# A nanobody against the tail terminator protein

The starting design is a nanobody (VHH) that lies across a helix, a strand and neighbouring loops of its target, the tail terminator protein.

Target sequence: MTNTPANAVTREAAWLTTFGDGLPALLKANGGPWDVIQAYMPRTPAAQKTQLYVLRRRWQTDRLSIGRRLPSYHFHLVAYWPIGATTTGTQIAETEQAAFDNALYLLVQRIEGFATDHSHGGRFLSVAEAPPTTVIDVEYGDPAHAISAGFLTATVTYTADDQDYTA

Starting design: QVQLQESGGGLVQAGGSLRLSCAASGRTSSIFMTGWFRQAPGKEREFVAAIDWDIDKTNYADSVKGRFTISRDNAKNTVYLQMNSLKPEDTAVYYCAALGLTDNYSFESYWGQGTQVTVSS

Modelled complex:
């Protein structure tokens, strides 16, 4: 299946939901920490759910030859982690911050595919391996504002490199 | 929505074979992955085998590699788990699970009710 900018987002989001490949499962139904994983952001984030939204920040293409292009998709994942309104707000908030760290770590481990498969199940040529020192960037939102707003937030960015054959 | 129905469980002697079936109904064209999990009494549910229809790939837990085979019949919307050389430690409730695309953007996980497999020594 040839990737376009739109289906690249959907295919990466789908891959994040899969299981049984030796990488951490992410969906709660499959044993991970995320209630929601989907392509693109909804108008309003879901209430009281751990949520991961897959966006494309930009994409570009280079021409390798007359019949081949090398597209790159720069994914931008937006994470929301609810801070529960429970009996002990301060301790609950700290506990949720630690849980969020762990959930993001599992996400990074899965995206890297280290020592298993950097193609995300063959959906792309290579993901999170862009030379020479490409890394997955995790940037947290301001925890003071997030705690008062009821969600911790973070963004995760990385690049998928692909190739496209045209006749 | 998608409904999954397991069948084929039962009692079998160690070294024997059993074939589980998982029949899908409803919006089955949205399914892109189907797999099997198992849960023994007092243990966490664990992954057994999966088939990813989008990339035509099968995966197995190390504990069942070489003994179990997952396959599908697209015409019948059914996925099979052939279990050979069964051991007492394979005793568990086996669950069928599927991933479906609910629209172009959202994903759902579907689960069956489970079928008991008991392997006697």
């Amino acid at each position: 299946m040839t990737n376009t900018p739109a289906n690249a987002v959907t295919r990466e989001a789908a891959w994040l939901t899969t299981f049984g490949d030796g990488l951490p499962a992410l969906l709660k139904a499959n044993g991970g920490p995320w209630d929601v994983i989907q392509a693109y952001m909804p108008r309003t984030p879901a209430a009281q759910k751990t949520q991961l939204y897959v966006l494309r920040r930009r994409w570009q293409t280079d021409r390798l030859s007359i019949g081949r292009r090398l597209p790159s998709y720069h994914f931008h994942l937006v994470a929301y982690w609810p801070i529960g309104a429970t009996t002990t707000g301060t301790q609950i908030a700290e506990t949720e911050q630690a849980a969020f760290d762990n959930a993001l770590y599992l996400l990074v481990q899965r995206i890297e595919g280290f020592a298993t498969d950097h193609s995300h199940g063959g959906r792309f040529l290579s993901v999170a391996e862009a030379p020479p020192t490409t890394v997955i960037d995790v940037e947290y939102g301001d925890p003071a504002h997030a705690i008062s707003a009821g969600f911790l937030t973070a963004t995760v960015t990385y690049t998928a490199d692909d190739q496209d054959y045209t006749a | 929505q998608v409904q999954l129905q397991e069948s084929g469980g039962g009692l079998v002697q160690a070294g024997g074979s059993l074939r589980l079936s998982c029949a899908a109904s409803g919006r089955t064209s949205s399914i892109f992955m189907t797999g099997w999990f198992r849960q023994a009494p007092g243990k966490e549910r664990e992954f057994v085998a999966a088939i990813d229809w989008d990339i035509d790939k099968t995966n197995y837990a190390d504990s069942v590699k070489g003994r179990f085979t997952i396959s599908r019949d697209n015409a019948k919307n059914t996925v099979y788990l052939q279990m050979n050389s069964l051991k007492p430690e394979d005793t568990a409730v086996y669950y069928c699970a599927a991933l479906g695309l609910t629209d172009n953007y959202s994903f759902e996980s579907y689960w069956g009710q489970g079928t008991q497999v008991t392997v006697s020594s």

Residues are numbered sequentially along each chain, not by an antibody scheme. The binder's Met33, Phe37, Phe47, Ala50 and Leu99 gather around target Phe19. In the binder's CDR2 loop, Asp52 and Asp54 pair with target arginines, while CDR3 reaches the target's helix and the strand around its Gln38.

All structures and binding changes here are predictions, not measurements. Each round mutates the working design, the best binder so far.

## CDR3 beside the helix

Binder Phe107 rests against target Ala13, Ala14, Thr17 and Gln38. Is valine in place of Phe107 predicted to enhance affinity, reduce it or leave it unchanged?

It is predicted to enhance affinity, and Val107 enters the working design. Valine keeps the contact with target Thr17 and gains a backbone hydrogen bond with target Ile37. Binder Leu101 and Tyr105 now reach target Thr10, although binder Ser109 loses its hydrogen bond to target Asn30. The smaller, strand-favoring residue may let CDR3 settle against the target's strand.

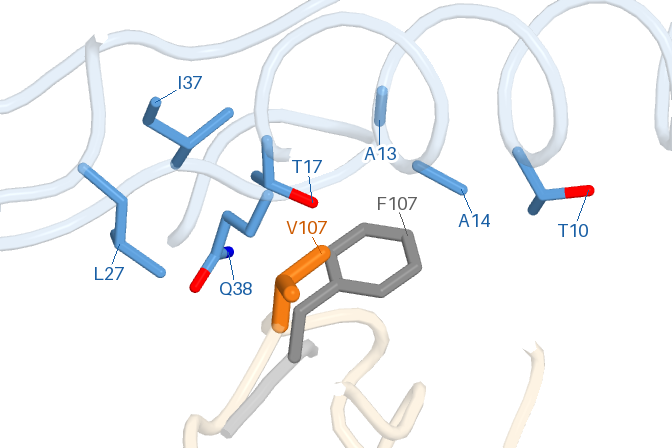
Valine (orange) in place of Phe107 (gray), with target residues in blue, including Ala13, Ala14, Thr17, Ile37 and Gln38. In every panel, a dashed line is a polar contact in that particular model; the text counts only contacts that most of the models share.

## CDR2 and the target's arginines

Binder Asp54 forms salt bridges with target Arg11 and Arg123. Would isoleucine in place of Asp54 strengthen the modelled grip?

No, the predicted grip is far weaker, so Asp54 stays. Isoleucine touches target Met1 but forms neither salt bridge. One hydrophobic contact seems a poor exchange for two charge pairs.

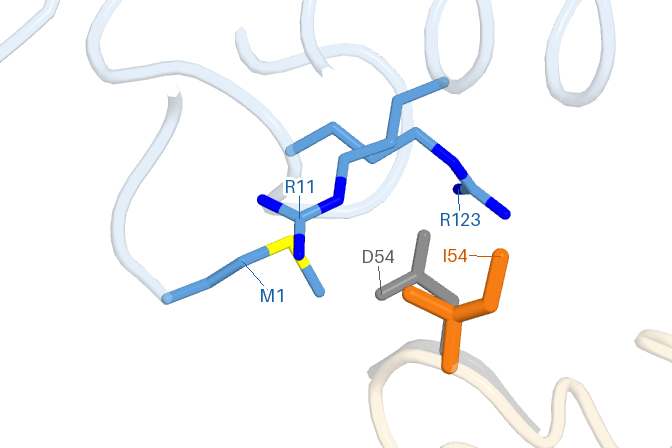
Isoleucine in place of Asp54, with target Met1, Arg11 and Arg123.

Binder Gly35 only grazes target Phe19. Is there any predicted penalty from arginine in place of Gly35, together with leucine in place of the salt-bridging Asp54?

Yes, a large one is predicted, and the pair is dropped. No reliable bound structure emerges. Leucine cannot pair with the target's arginines, and the new arginine may crowd target Phe19, but their effects cannot be separated.

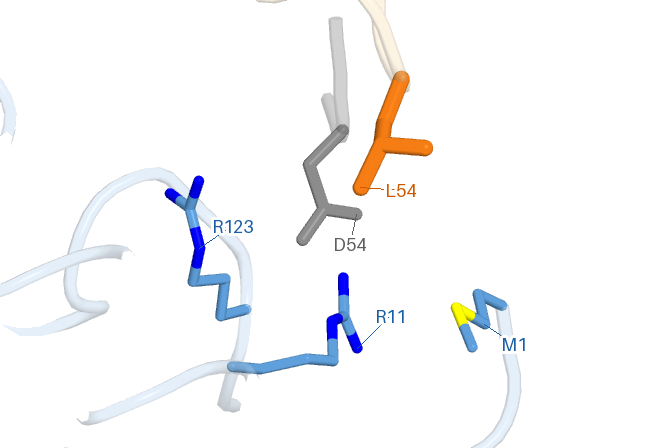
Leucine in place of Asp54, laid onto the earlier design's pose, with target Met1, Arg11 and Arg123.

Binder Met33 lies against target Thr18 and Phe19. Does serine in place of Met33, with glutamate in place of the arginine-bound Asp54, compute as enhancing, reducing or neutral?

Predicted affinity falls sharply, and neither mutation is kept. The binder's placement is uncertain. Glutamate preserves the charge but may be too long, or serine may be too short to cover target Phe19.

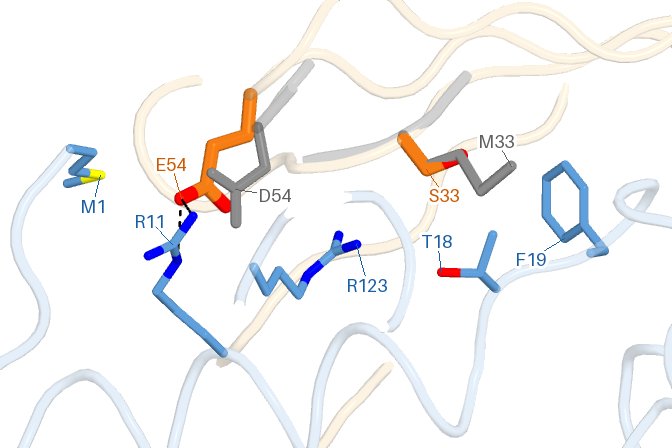
Serine in place of Met33 and glutamate in place of Asp54, with target Arg11, Thr18, Phe19 and Arg123.

Binder Asp52 makes a salt bridge with target Arg123, while binder Ser106 skims target Val36, Ile37 and Gln38. Would tyrosine in place of Asp52 and glutamine in place of Ser106 tighten the modelled grip?

No, it loosens greatly in the prediction, and the working design stands. Losing the charge at position 52 is a plausible cause, but the complex is too uncertain to read, and glutamine may contribute.

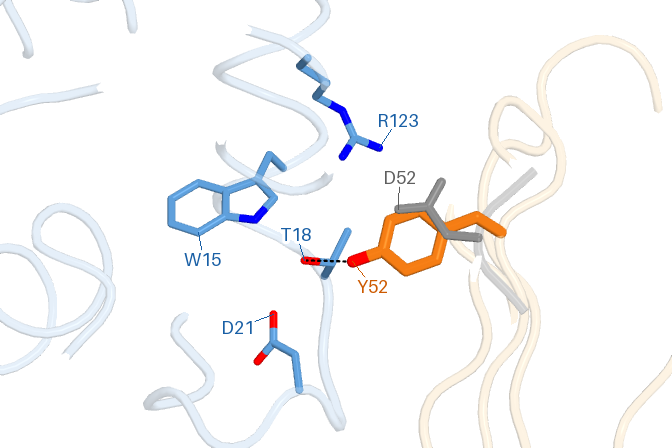
Tyrosine in place of Asp52, with target Trp15, Thr18, Asp21 and Arg123.

## The target's strand and Phe19 loop

Binder Tyr105 contacts target Thr10, Ala39 and Tyr40, and its neighbour Ser106 sits lightly on the strand. Is a binding cost expected from glycine in place of Tyr105 and glutamate in place of Ser106?

Yes, the expected cost is heavy, and both are discarded. Glycine retains a backbone hydrogen bond with target Ala39, and glutamate leans on target Gln38. The ring's contacts vanish, however, and binder Leu101 leaves target Thr10. Lost packing, the added negative charge or both could be responsible.

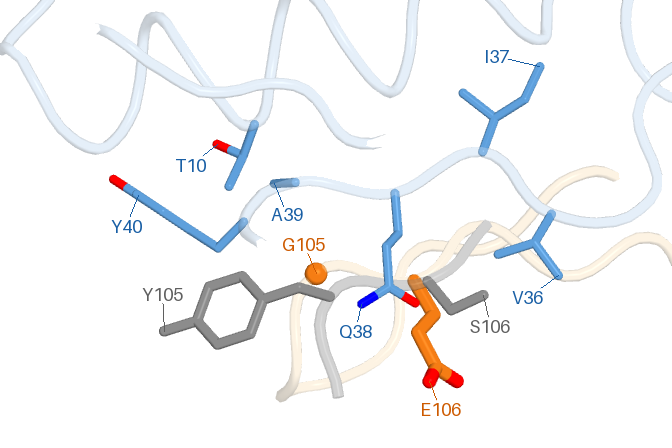
Glycine in place of Tyr105 and glutamate in place of Ser106, with target Thr10 and Val36 through Tyr40.

Binder Ala50 sits against target Phe19, and binder Asn104 just reaches target Gln38. Should arginine in place of Ala50, with lysine in place of Asn104, be expected to raise, lower or preserve affinity?

The pair lowers predicted affinity steeply and is not kept. There is no dependable structure to inspect, but a long, charged arginine probably fits badly in the hydrophobic cluster around target Phe19. Lysine's share is unknown.

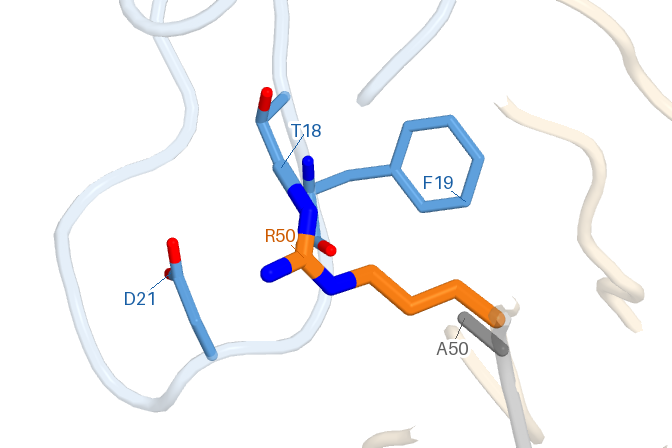
Arginine in place of Ala50, with target Thr18, Phe19 and Asp21.

Binder Ser109 brushes target Leu27, Ala29 and Asn30. Would histidine in place of Ser109 firm up the predicted hold?

No, the computed hold weakens, so this round changes nothing. Histidine contacts target Ala29 and hydrogen-bonds to target Asn30, but the backbone bond between binder Val107 and target Ile37 disappears. The local gain may come at the expense of strand pairing.

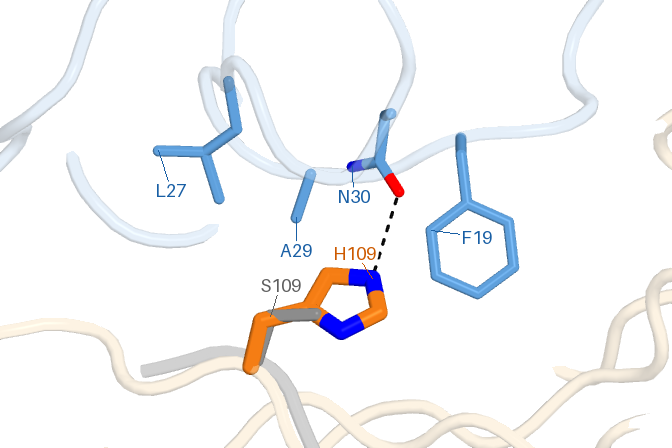
Histidine in place of Ser109, with target Phe19, Leu27, Ala29 and Asn30.

Binder Leu99 nestles against target Thr17 and Phe19. Does tyrosine in place of Leu99 carry a predicted penalty?

Yes, the predicted penalty is severe, and leucine stays. The variant cannot be placed with confidence. A larger, rigid ring with a polar tip may not fit the space that leucine fills.

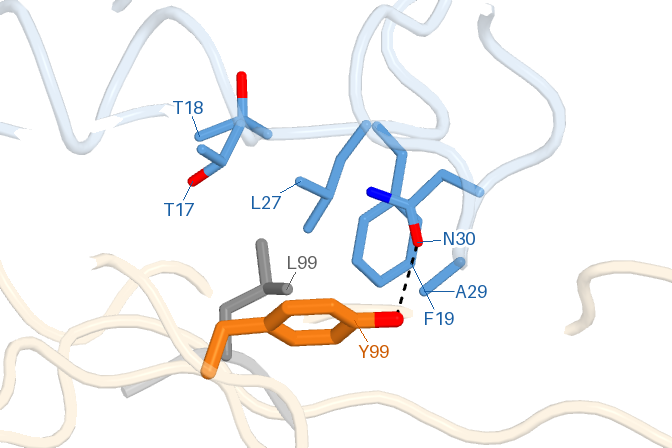
Tyrosine in place of Leu99, with target Thr17, Thr18, Phe19 and Leu27.

Binder Ser106 has only glancing contact with the target's strand. Is tryptophan in place of Ser106 modelled as affinity-enhancing, affinity-reducing or neutral?

It is modelled as strongly affinity-reducing and is set aside. No trustworthy binding arrangement results, perhaps because the broad, rigid indole keeps CDR3 from lying along the strand.

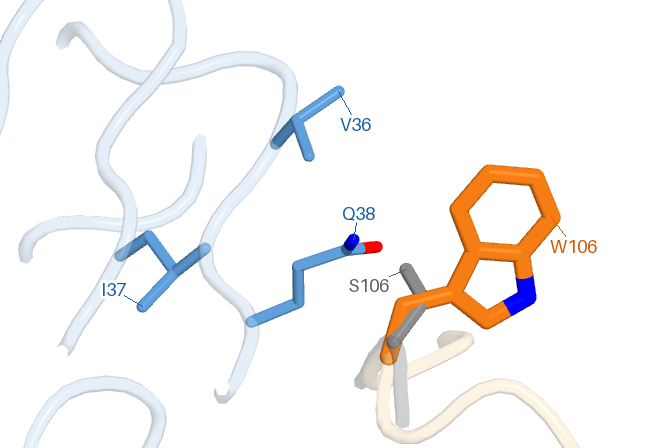
Tryptophan in place of Ser106, with target Val36, Ile37 and Gln38.

## The helix face and adjoining loops

Binder Leu101 touches target Thr10, and binder Tyr105 spans target Thr10, Ala39 and Tyr40. Would phenylalanine in place of both Leu101 and Tyr105 strengthen the computed grip?

Yes, predicted binding strengthens, and both join the working design. Phe101 covers target Thr10, Ala13 and Ala14. Phe105 gives up target Tyr40 but keeps its other contacts, and binder Asn104 gains a backbone hydrogen bond to target Gln38. Small alanines plausibly leave a flat helix surface for a ring, though neither mutation can be credited alone.

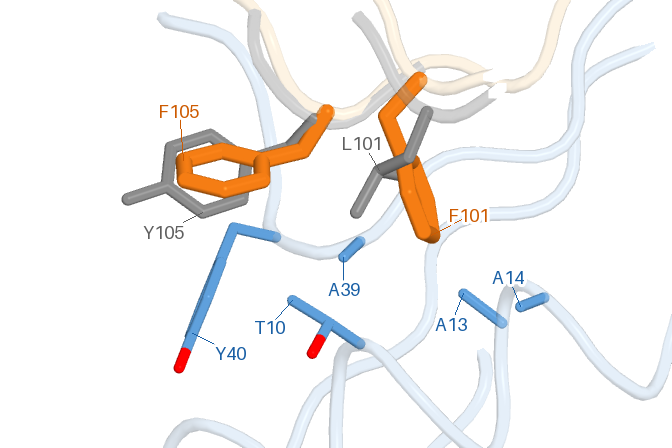
Phenylalanine in place of Leu101 and Tyr105, with target Thr10, Ala13, Ala14, Ala39 and Tyr40.

Binder Asn59 hardly meets target Gly20 and Asp21, while binder Asn104 now bonds to target Gln38. Is any penalty computed for tyrosine in place of Asn59 and isoleucine in place of Asn104?

Yes, computed binding suffers greatly, and both asparagines stay. Tyrosine settles on target Gly20 and Asp21, but isoleucine loses the Gln38 bond. Despite some gains elsewhere, binder Val107 loses its bond with target Ile37, and binder Phe101 and Phe105 each shed a helix contact. This suggests that CDR3 shifts unfavorably.

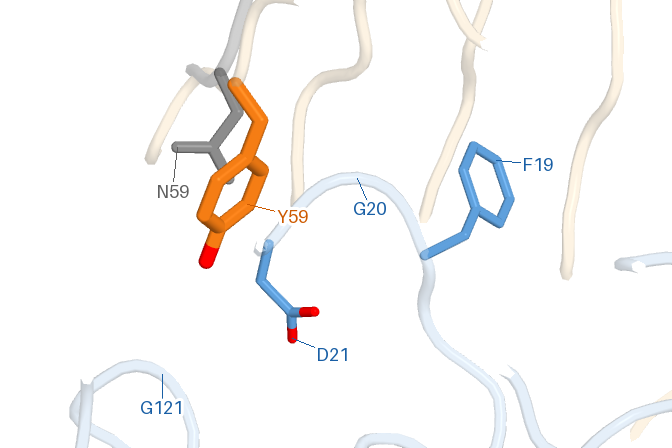
Tyrosine in place of Asn59, with target Phe19, Gly20, Asp21 and Gly121.

Binder Met33 covers target Thr18 and Phe19, and binder Ser109 remains at the fringe of target Ala29 and Asn30. Do glutamine in place of Met33 and leucine in place of Ser109 raise, lower or preserve predicted affinity?

They raise predicted affinity, and both are carried forward. Glutamine keeps methionine's contacts and adds a hydrogen bond to the backbone of target Phe19. Leucine lies against target Ala29 and Asn30 without costing the Ile37 bond, and binder Leu99 gains target Thr18. Either mutation may help, since each adds an interaction.

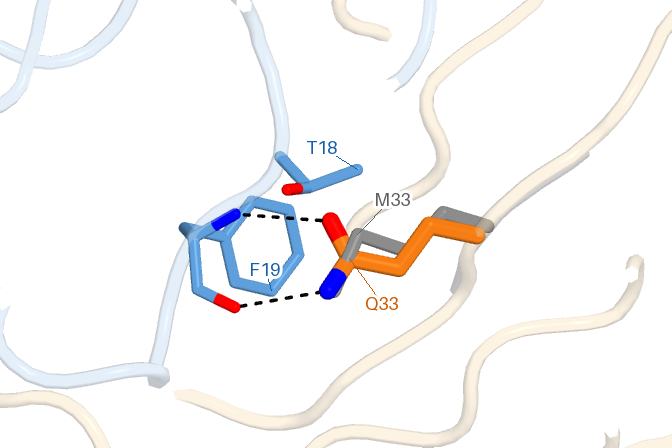
Glutamine in place of Met33, with target Thr18 and Phe19.

Binder Phe32 contacts target Ala14 and Thr18, and binder Leu99 contacts target Thr17 through Phe19. Would asparagine in place of Phe32 and aspartate in place of Leu99 improve the modelled hold?

No, the modelled hold is much weaker, and neither is adopted. Asparagine hydrogen-bonds to target Arg123 and aspartate to target Thr17, but binder Asp54 loses its salt bridge with Arg123. The new bonds probably cannot repay that loss and the cost of putting a charge in a hydrophobic site.

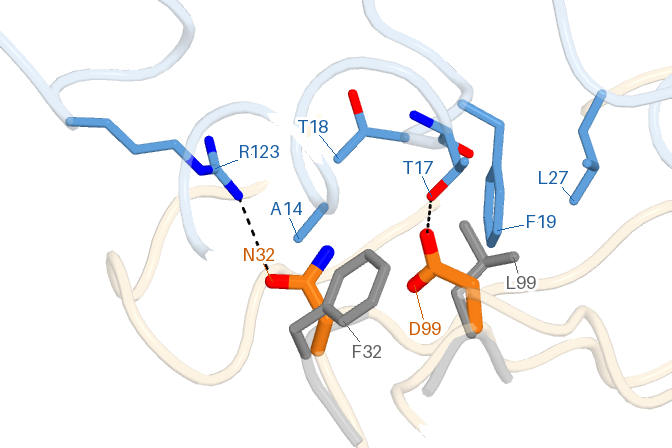
Asparagine in place of Phe32 and aspartate in place of Leu99, with target Ala14, Thr17, Thr18, Phe19 and Arg123.

## CDR3 at target Ala39

Binder Phe105 rests on target Thr10 and Ala39, and binder Ser106 now touches target Gln38. Is there a predicted price for glycine in place of Phe105 and arginine in place of Ser106?

There is essentially none, and no predicted bonus either, so the working design stands. Glycine keeps the backbone bond with target Ala39, and arginine stretches over target Val36 and Gln38. Its flexible chain may make up for the missing ring.

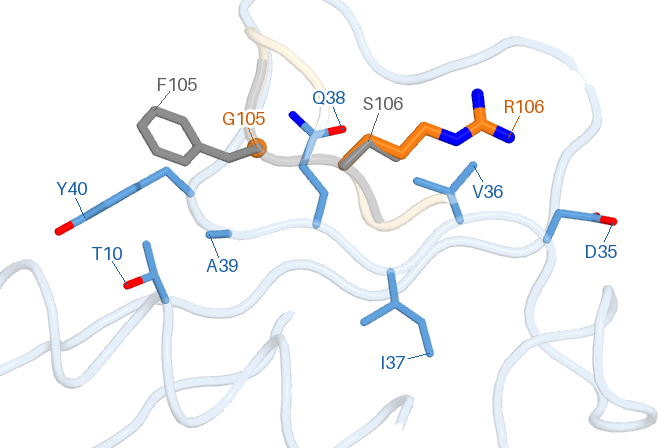
Glycine in place of Phe105 and arginine in place of Ser106, with target Thr10 and Asp35 through Tyr40.

Binder Gln33 holds target Thr18 and Phe19, while binder Phe105 bridges helix and strand. Is asparagine in place of Gln33, with glycine in place of Phe105, predicted to be enhancing, reducing or neutral?

Predicted affinity is greatly reduced, and the pair is dropped. Asparagine, one carbon shorter, scarcely reaches target Thr18 and Phe19 and loses the hydrogen bond, while binder Phe32 also loses Thr18. Glycine keeps only its backbone bond, apparently with too little compensation for the ring.

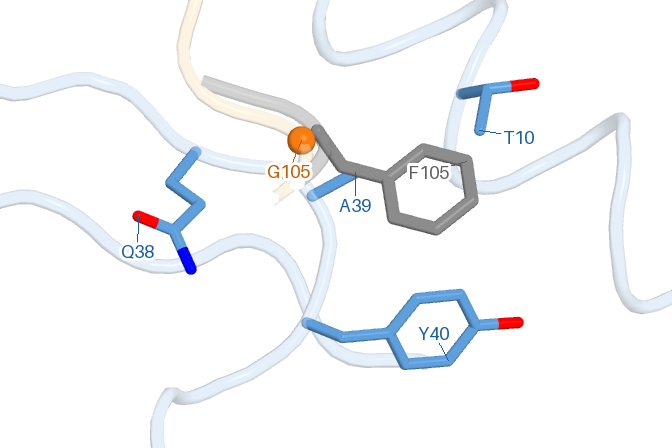
Glycine in place of Phe105, with target Thr10, Gln38, Ala39 and Tyr40.

Binder Ala97 makes marginal contact with target Phe19, and binder Phe105 sits on target Thr10 and Ala39. Would leucine in place of Ala97 and tyrosine in place of Phe105 strengthen the predicted grip?

No, predicted binding weakens, and neither is kept. Leucine reaches target Phe19 and tyrosine regains target Tyr40, but binder Leu99 loses target Thr18 and binder Leu109 loses target Asn30. Extra bulk may displace these neighbours, although the tyrosine could also matter.

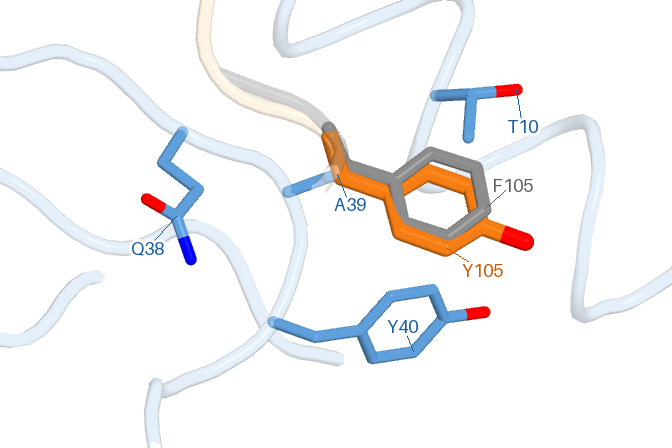
Tyrosine in place of Phe105, with target Thr10, Gln38, Ala39 and Tyr40.

## The whole interface

The best design carries Gln33, Phe101, Phe105, Val107 and Leu109. It is predicted to bind far better than the start, with a confidently modelled interface.

Final design: QVQLQESGGGLVQAGGSLRLSCAASGRTSSIFQTGWFRQAPGKEREFVAAIDWDIDKTNYADSVKGRFTISRDNAKNTVYLQMNSLKPEDTAVYYCAALGFTDNFSVELYWGQGTQVTVSS

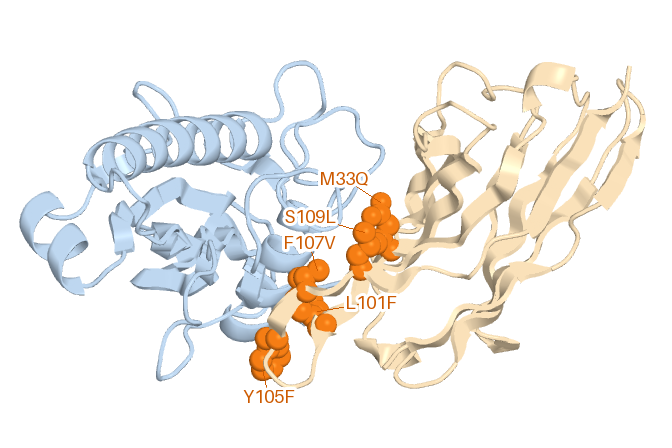
The final complex, with the target pale blue, the binder pale orange and side chains that differ from the start as orange spheres.

Around target Phe19, the predictions favor a snug hydrophobic cradle of binder Phe37, Phe47, Ala50 and Leu99, with Gln33 long enough to bond to the target's backbone. They also favor aspartates at binder positions 52 and 54, facing target Arg123 and Arg11.

On the target's helix, the favored binder lays the rings of Phe32 and Phe101. Along the strand, it makes backbone hydrogen bonds through Asn104, Phe105 and a compact Val107, with hydrophobic Leu109 on the nearby loop. Of the adopted mutations, only Val107 is tested alone.

The predictions argue against removing the aspartates, adding bulk or charge around target Phe19, or putting tryptophan at binder position 106. Losing the ring at position 105 is tolerated only alongside Arg106. New contacts are disfavored when they come at the cost of the salt bridges or the backbone bond with target Ile37.